Our target was a DUF1820 domain-containing protein, with this sequence: MAAKPIYRVVFHQQGEVWELYAREIFQSDLWGFIEIEEFVFQDGSKLVVDPSADKLRHTFDGVTRSYLPINSIVRIDEVEREGPARAVKSEGRIAEFPRAPMPPPKGER

We started from this antibody Fv: VH: QVQLQESGPGLVKPSQTLSLTCSFSGFSFNTGVQLIGWIRQPSGKGLEWLAHILNSGLEIYNPSLKSRLTISKDTSKNQVSLKITSVTAADTAVYFCAHKEPGVPGFMYWGQGTLVTVSS VL: DIQMTQSTSSLSASVGDRVTITCRASQSIRKHLNWYQQKPGKAVKLLIYYASTLQSGVPSRFSGSGSGTDYTLTISSLQQEDFATYFCQQNLSIRWTFGQGTKLEIK

Folding the sequences together gives this model.
């Protein structure tokens, strides 16, 4: 059995850009969404003090699955190891990409 | 009527960069959740997915090709492009582009394919 | 990576036969499985998505079934135009993978 990859997911969340790490990303049965499971956070005792990393670790404590609008996602990278989770306020407009959350298109089946 | 057409060099020498263009018509690539993907098929073999680009600009790549791939879009020209660097004979294949429309989770529309041969 | 296996590479059948083509995934794909038909000189055609949903314009003799890791495409009464190569493809992962194909040939 091959080891599961780690994905770095960068996405828009309410005026911020969040960076999270997870082992599973799936197509959702909810049209226009992806599912993220198995979040990976660095050990809190070894992190440089970073309020956004602690905030995100606590925000996702107990979460087994999150549903994200795919149009909110900036990039997904397969990486060899997790980095710190980050939330950074968006400064100015991200002019090159559509902003989430756009409703999913019709035609689900 | 949705149409996709691949164009490419036909013949490429080893170590060069292969550049492919998918020209599309009959739909707008600006709304909803859509993607255009590249798939290849070596002679007598199966289909291998290479990359997608979503209308949002999100790019997803087949990791087995070791970052040799770059996908991009030019919405003003209705084109999606793929580059493959450092080609070898193993890159000889028919290359297809295909469109996933909103609401259908598979590739609904495919181009006819373009043959690329890597030979010295 | 999720590996898709079509263990039969070639299958012979006659017009009117009931034909079943199988596809196995290396892990559960939760019915995120599509079937495609490829004929020489023709564009690839999507037949079935989400394991069992028939794409518009596809004849009702085609059906799909399965769950978990094991999926099948069935043609209930084979017609002359159905001789082609059939591929399964998973889209549960963001990295889509295809089976190697099953060529359906006239007996």
């Amino acid at each position: 059995m091959a080891a599961k990859p780690i994905y770095r997911v960068v996405f828009h969340q309410q005026g911020e850009v969040w960076e999270l790490y997870a082992r599973e990303i799936f197509q959702s049965d909810l049209w226009g969404f992806i599912e993220i499971e198995e979040f990976v956070f660095q050990d809190g005792s070894k992190l440089v003090v970073d309020p956004s990393a602690d905030k995100l670790r606590h925000t996702f404590d107990g979460v087994t699955r999150s549903y994200l609008p795919i149009n909110s996602i900036v990039r997904i990278d397969e990486v060899e190891r997790e980095g710190p989770a980050r939330a950074v306020k968006s400064e100015g407009r991200i002019a090159e990409f559509p902003r989430a959350p756009m409703p999913p298109p019709k035609g689900e089946r | 009527q949705v149409q996709l057409q691949e164009s490419g060099p036909g013949l490429v020498k080893p170590s060069q960069t292969l550049s492919l263009t998918c020209s599309f018509s009959g739909f707008s690539f600006n709304t909803g959740v859509q993607l255009i993907g590249w798939i290849r098929q070596p002679s007598g073999k199966g289909l291998e997915w290479l990359a997608h680009i979503l209308n949002s600009g999100l790019e997803i790549y087949n990791p087995s090709l070791k970052s040799r791939l770059t996908i991009s879009k030019d919405t003003s020209k209705n084109q999606v492009s793929l580059k493959i660097t450092s080609v070898t004979a193993a890159d000889t294949a028919v290359y297809f582009c295909a469109h996933k429309e909103p609401g259908v989770p598979g590739f609904m529309y495919w181009g006819q394919g373009t043959l690329v041969t890597v030979s010295s | 990576d999720i590996q898709m296996t079509q263990s039969t590479s070639s299958l012979s059948a006659s017009v009117g036969d009931r034909v079943t083509i199988t596809c196995r995934a290396s892990q559960s794909i939760r019915k995120h499985l599509n079937w495609y038909q490829q004929k020489p000189g023709k564009a690839v055609k999507l037949l079935i998505y989400y394991a069992s949903t028939l794409q518009s314009g596809v004849p009702s003799r085609f059906s799909g079934s399965g769950s978990g890791t094991d999926y099948t495409l069935t043609i209930s009464s084979l017609q002359q135009e159905d001789f082609a190569t059939y591929f399964c493809q998973q889209n549960l992962s963001i990295r889509w993978t295809f089976g190697q194909g099953t060529k359906l040939e006239i007996k």

Numbering runs sequentially along each chain, not by an antibody scheme. Antibody residues carry VH or VL, and the rest belong to the target. All structures and outcomes here were computed rather than measured, with changes in binding reflecting how a structure prediction model rated each variant's interface.

Let's begin with the site. VH V33 and VH L54 rested on the helical residue I70, VH L58 lay against I73 and R75, and VH P102 met the loop residue W31. VL L92 and VL I94 covered strand residues including Y7, I25 and F26. Polar contacts surrounded this packing: VL H32 and VL Y50 hydrogen-bonded to D29, while VL R30 and VL R95 formed salt bridges with E35 and E78, respectively.

## Step 1: VL S93A

VL S93A, in CDR-L3, left predicted affinity about the same. Serine had only grazed I25, and alanine grazed I25 and F26, so the hydroxyl seemed dispensable. The starting design remained the current lead.

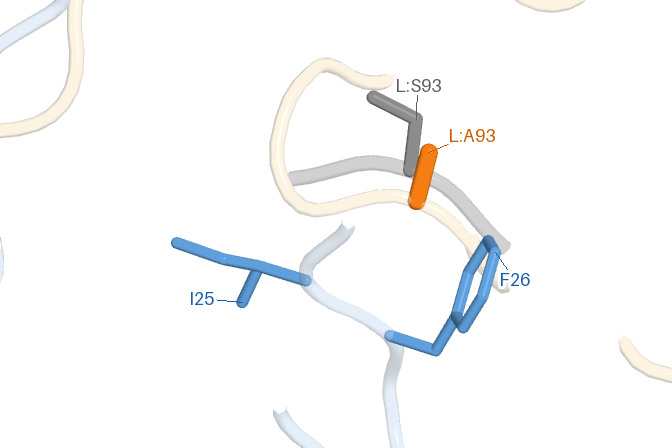
VL S93A beside I25 and F26, with the old side chain gray, the new one orange and target residues blue. In every panel, a dashed line is a polar contact in that particular model; the description keeps to bonds found in a majority of the models.

## Step 2: VL Y50F

With VL Y50F, in CDR-L2, predicted affinity hardly moved. Removing the hydroxyl cost the hydrogen bond to D29, and VL I94 also stopped packing against Y7. Apparently neither contact was essential. The substitution was not kept.

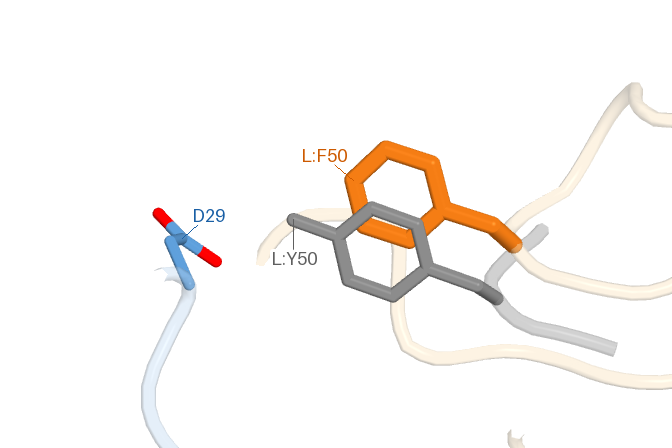
VL Y50F beside D29.

## Step 3: VH G103K

VH G103K, in CDR-H3, made no real difference to predicted affinity and was set aside. Lysine, like glycine, only brushed W31. Neighbouring VH P102 gained a backbone hydrogen bond to W31, without evident benefit.

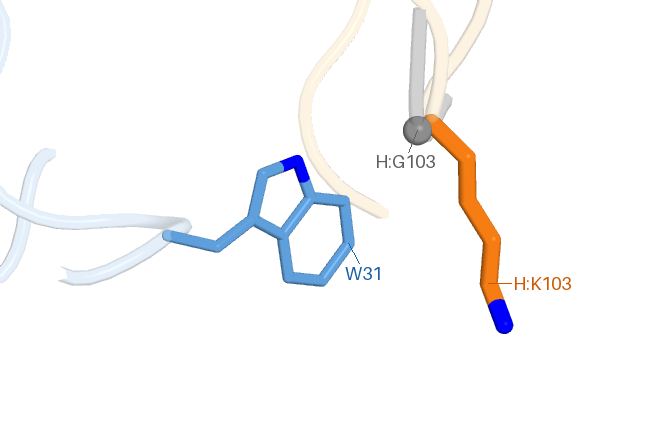
VH G103K near W31, with the old binder overlaid on the new pose.

## Step 4: VL R30F

Predicted affinity decreased sharply with VL R30F, in CDR-L1. Arginine had paired with E35, despite sitting near the positive R65. The variant could not be placed reliably on the target, suggesting that the salt bridge was worth more than relief from that repulsion.

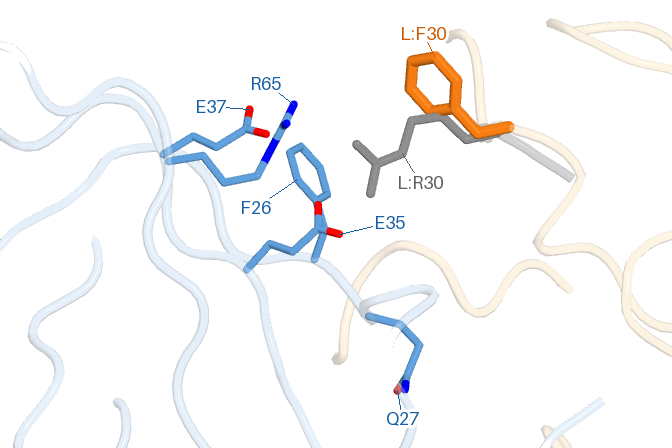
VL R30F overlaid on the earlier pose, near E35, E37 and R65.

## Step 5: VH P102Y

VH P102Y, in CDR-H3, decreased predicted affinity. Proline had rested against W31, whereas tyrosine gave no dependable binding arrangement. Perhaps the large ring did not fit, but there were no contacts to confirm it.

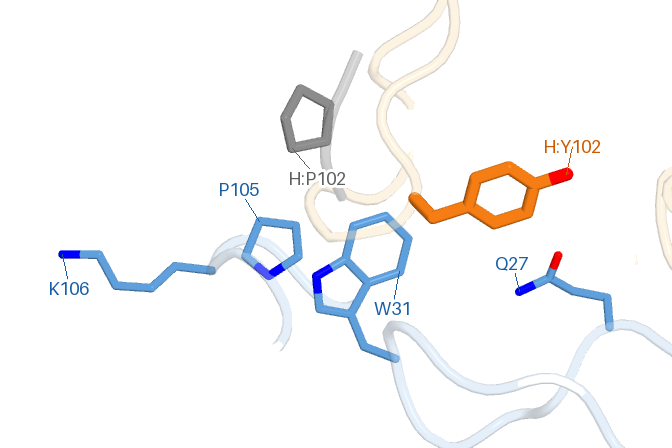
VH P102Y overlaid on the earlier pose, near the target's W31, P105 and K106.

## Step 6: VH V33W and VL Y50R

Together, VH V33W and VL Y50R caused a large decrease in predicted affinity. The CDR-H1 valine had packed against I70 and the tyrosine had bonded to D29, but now the whole pose was uncertain. Tryptophan may have crowded the helix, or arginine may have fitted poorly despite its complementary charge. We cannot separate the two.

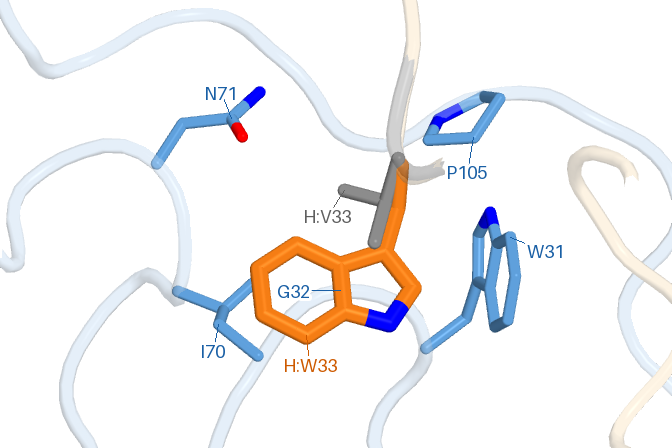
VH V33W overlaid on the earlier pose, near W31, I70 and N71.

## Step 7: VL H32F

Predicted affinity held steady with VL H32F, in CDR-L1. Histidine had packed against Q27 and hydrogen-bonded to D29, while phenylalanine lay along Q27, S28 and D29. Broader packing plausibly offset the lost bond. Histidine stayed.

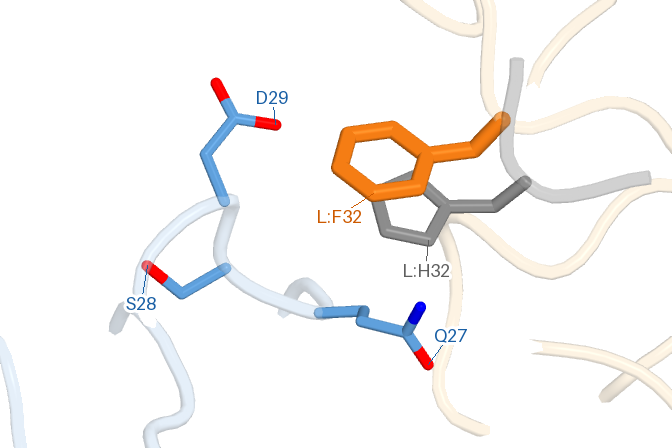
VL H32F beside Q27, S28 and D29.

## Step 8: VH L58Y and VL L92M

Combining VH L58Y, in CDR-H2, with VL L92M, in CDR-L3, left predicted affinity essentially unchanged. The pose, however, was different. VH position 58 traded I73 and R75 for the target's L30, W31 and P103, hydrogen-bonding to the W31 backbone. VL position 92 left F26 and Q27 for a backbone hydrogen bond to R65. So a similar outcome concealed a different interface, and neither substitution was kept.

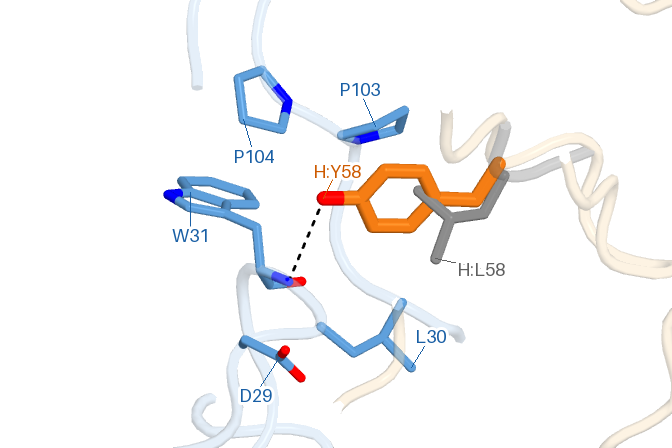
VH L58Y near L30, W31 and P103, with the old binder overlaid on the new pose.

## Step 9: VH P102D

VH P102D increased predicted affinity, and this variant became the current lead. Aspartate only skimmed W31, where proline had packed, so the contacts do not explain the gain. A small acidic side chain may have suited the surroundings, which included the target's K106, better than proline or bulky tyrosine.

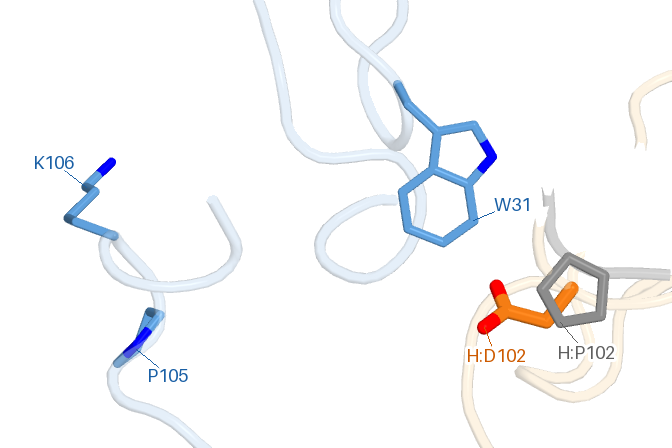
VH P102D near the target's W31, P105 and K106.

## Step 10: VH S56Y

A steep decrease in predicted affinity followed VH S56Y, in CDR-H2. Serine had just reached N71, and tyrosine left the pose unresolved. A light contact need not mean spare room, and this position probably needed to stay small.

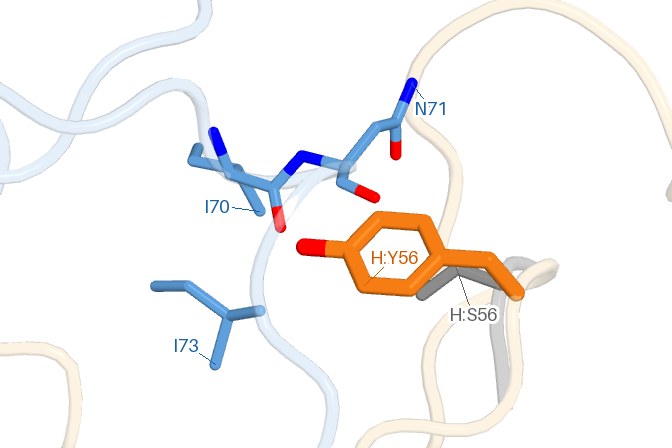
VH S56Y overlaid on the earlier pose, near I70, N71 and I73.

## Step 11: VH G32Y and VL Q27V

Pairing VH G32Y with VL Q27V, each in its chain's first CDR, greatly decreased predicted affinity. No reliable pose emerged. The glycine had made a backbone hydrogen bond to N71, whereas the glutamine had no consistent target contact. That makes the glycine's replacement the likelier cause, though it was never tested alone.

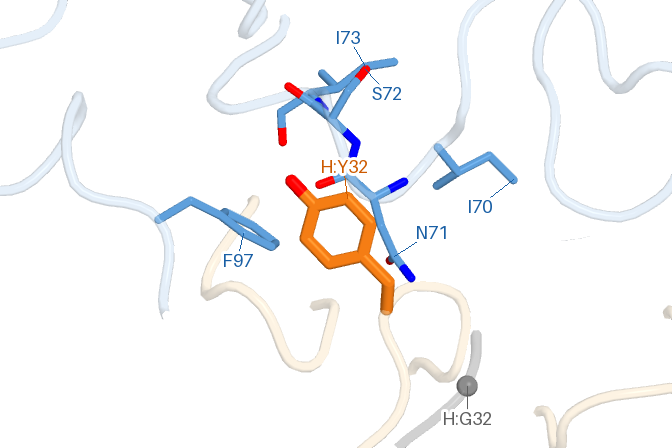
VH G32Y overlaid on the earlier pose, near I70, N71 and S72.

## Step 12: VL L92W

Predicted affinity decreased with VL L92W. Tryptophan preserved leucine's packing against F26 and its backbone-to-backbone hydrogen bond with Q27. It even added packing against Q27, while VL R30 gained a salt bridge to D29. These contacts leave the decrease unexplained, and leucine stayed.

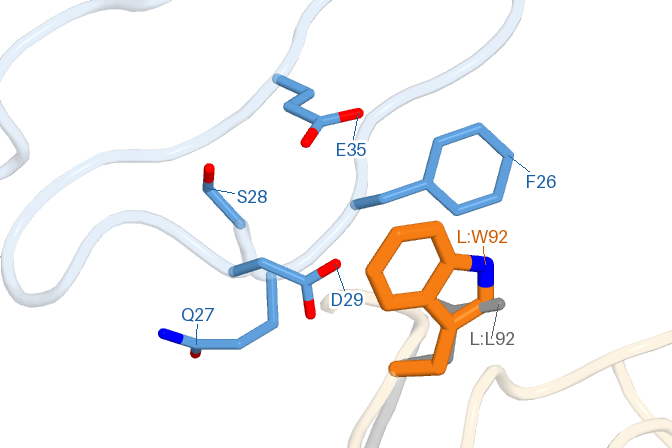
VL L92W beside F26, Q27 and D29.

## Step 13: VH I60Y

VH I60Y, in CDR-H2, decreased predicted affinity severely. Isoleucine had made a hydrophobic contact with the strand residue I76, and with tyrosine the antibody's placement became uncertain. The longer, polar-tipped side chain presumably fitted that spot poorly.

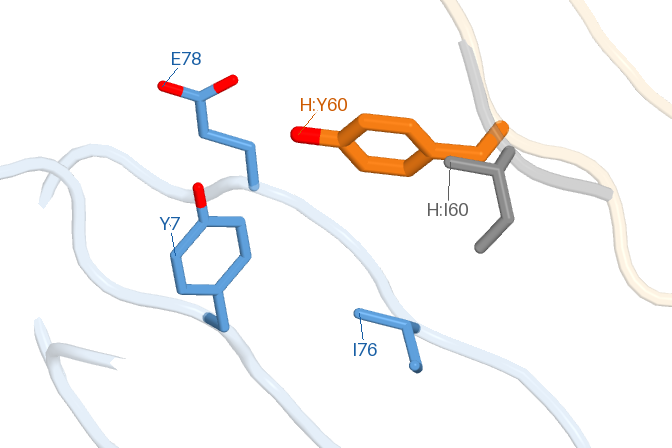
VH I60Y near Y7, I76 and E78.

## Step 14: VH L54K

With VH L54K, also in CDR-H2, came a large decrease in predicted affinity. Leucine had covered I70, and lysine yielded no trustworthy pose. Pressing a charge against a hydrophobic side chain is usually costly, which could account for this.

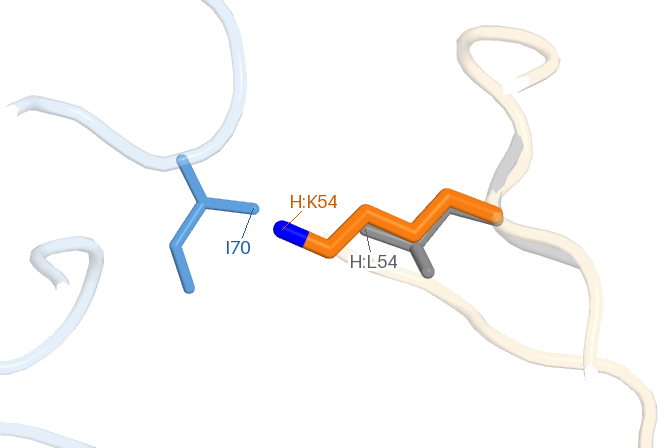
VH L54K overlaid on the earlier pose, beside I70.

## Step 15: VL R95Y

Predicted affinity increased with VL R95Y, in CDR-L3, which joined VH P102D in the current lead. Arginine had hydrogen-bonded to Y7 and formed a salt bridge with E78. Tyrosine packed against both and hydrogen-bonded to E78, so the ring may have helped by adding surface while retaining a polar link. VL R30 also gained a salt bridge to D29 and no longer sat close to R65, which may have contributed.

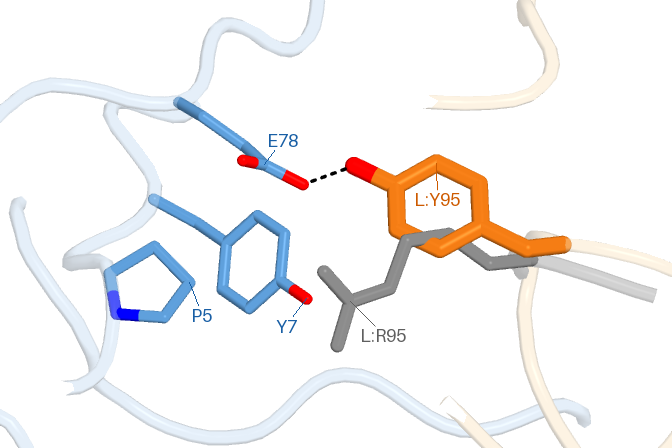
VL R95Y beside P5, Y7 and E78.

## Step 16: VL Y95W

At the same position, VL Y95W decreased predicted affinity. The pose shifted, and tryptophan packed against and hydrogen-bonded to Y7 but lost tyrosine's contacts with E78. An aromatic ring alone was apparently not enough, so tyrosine stayed.

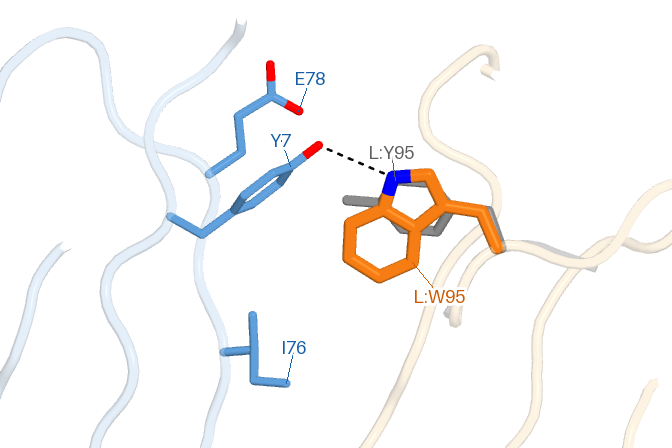
VL Y95W near Y7, I76 and E78.

## Step 17: VH L54Y and VH K100Q

VH L54Y together with VH K100Q, in CDR-H3, increased predicted affinity, and both entered the current lead. Tyrosine packed against I70 as leucine had, offering a broad uncharged surface that lysine lacks. At VH position 100, both old and new side chains only brushed W31. The pose shifted, bringing VL R30 near R65 again. Neither substitution can take the credit alone.

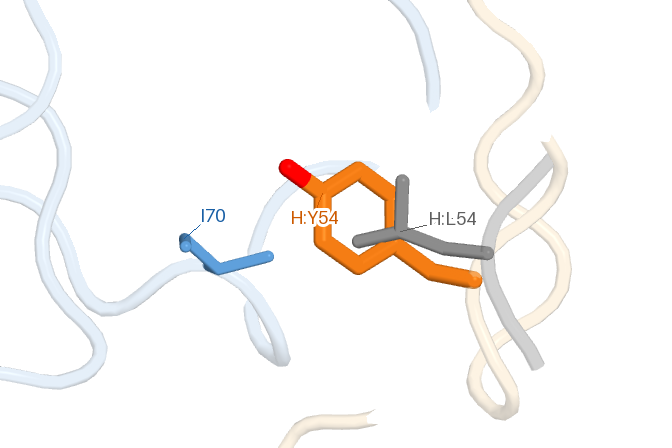
VH L54Y beside I70.

## Step 18: VH E101G

VH E101G, in CDR-H3, had little effect on predicted affinity and was not retained. Glutamate and glycine both made marginal contact with W31, suggesting that this side chain contributed little.

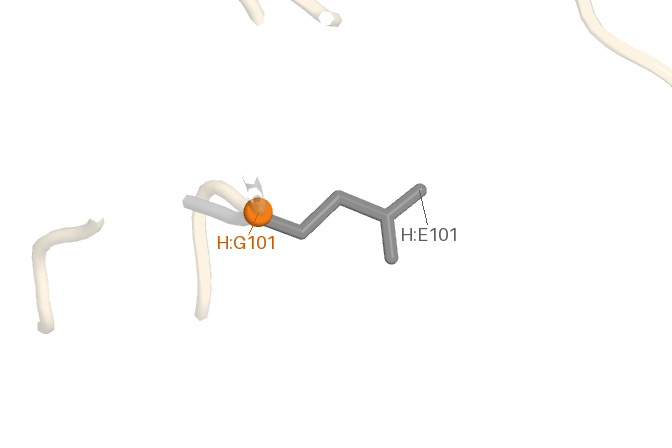
VH E101G, with no target residue close enough to draw.

## The resulting design

The best design overall was the one from step 17: VH: QVQLQESGPGLVKPSQTLSLTCSFSGFSFNTGVQLIGWIRQPSGKGLEWLAHIYNSGLEIYNPSLKSRLTISKDTSKNQVSLKITSVTAADTAVYFCAHQEDGVPGFMYWGQGTLVTVSS VL: DIQMTQSTSSLSASVGDRVTITCRASQSIRKHLNWYQQKPGKAVKLLIYYASTLQSGVPSRFSGSGSGTDYTLTISSLQQEDFATYFCQQNLSIYWTFGQGTKLEIK

It carried VH L54Y, VH K100Q, VH P102D and VL R95Y. Its predicted affinity was far higher than the starting design's, and its interface was modelled with confidence.

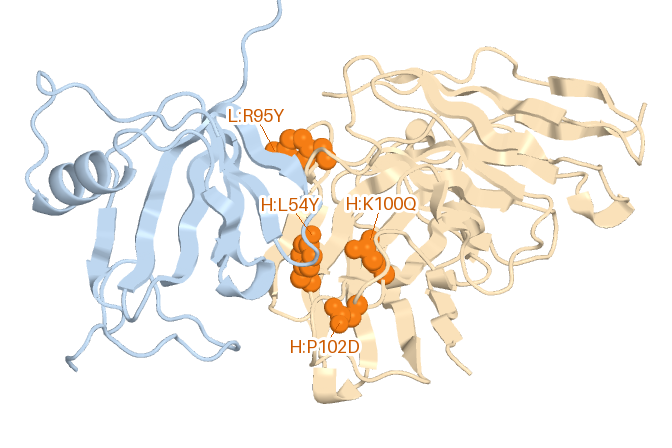
The final complex, with the target pale blue, the binder pale orange and side chains that differ from the start as orange spheres.

So what did this target want from a binder? At the helix, the predictions favored uncharged packing against I70, from VH V33 and VH Y54, and small residues facing N71, namely VH S56 and probably VH G32. Around W31, they favored aspartate at VH position 102, which hydrogen-bonded to the tryptophan in the final model while VH P105 packed against it.

Along the strands and adjoining loop, they favored the positive VL R30 for D29 and E35, VL L92 against F26 and Q27, and VL Y95 to reach both Y7 and E78, with VL I94 covering Y7 and I25. VL positions 32, 50 and 93 and VH positions 101 and 103 tolerated the single substitutions tried.

The predictions argued against a positive charge facing I70, losing the arginine beside E35, tyrosine at VH positions 56, 60 or 102, and tryptophan at VL positions 92 or 95.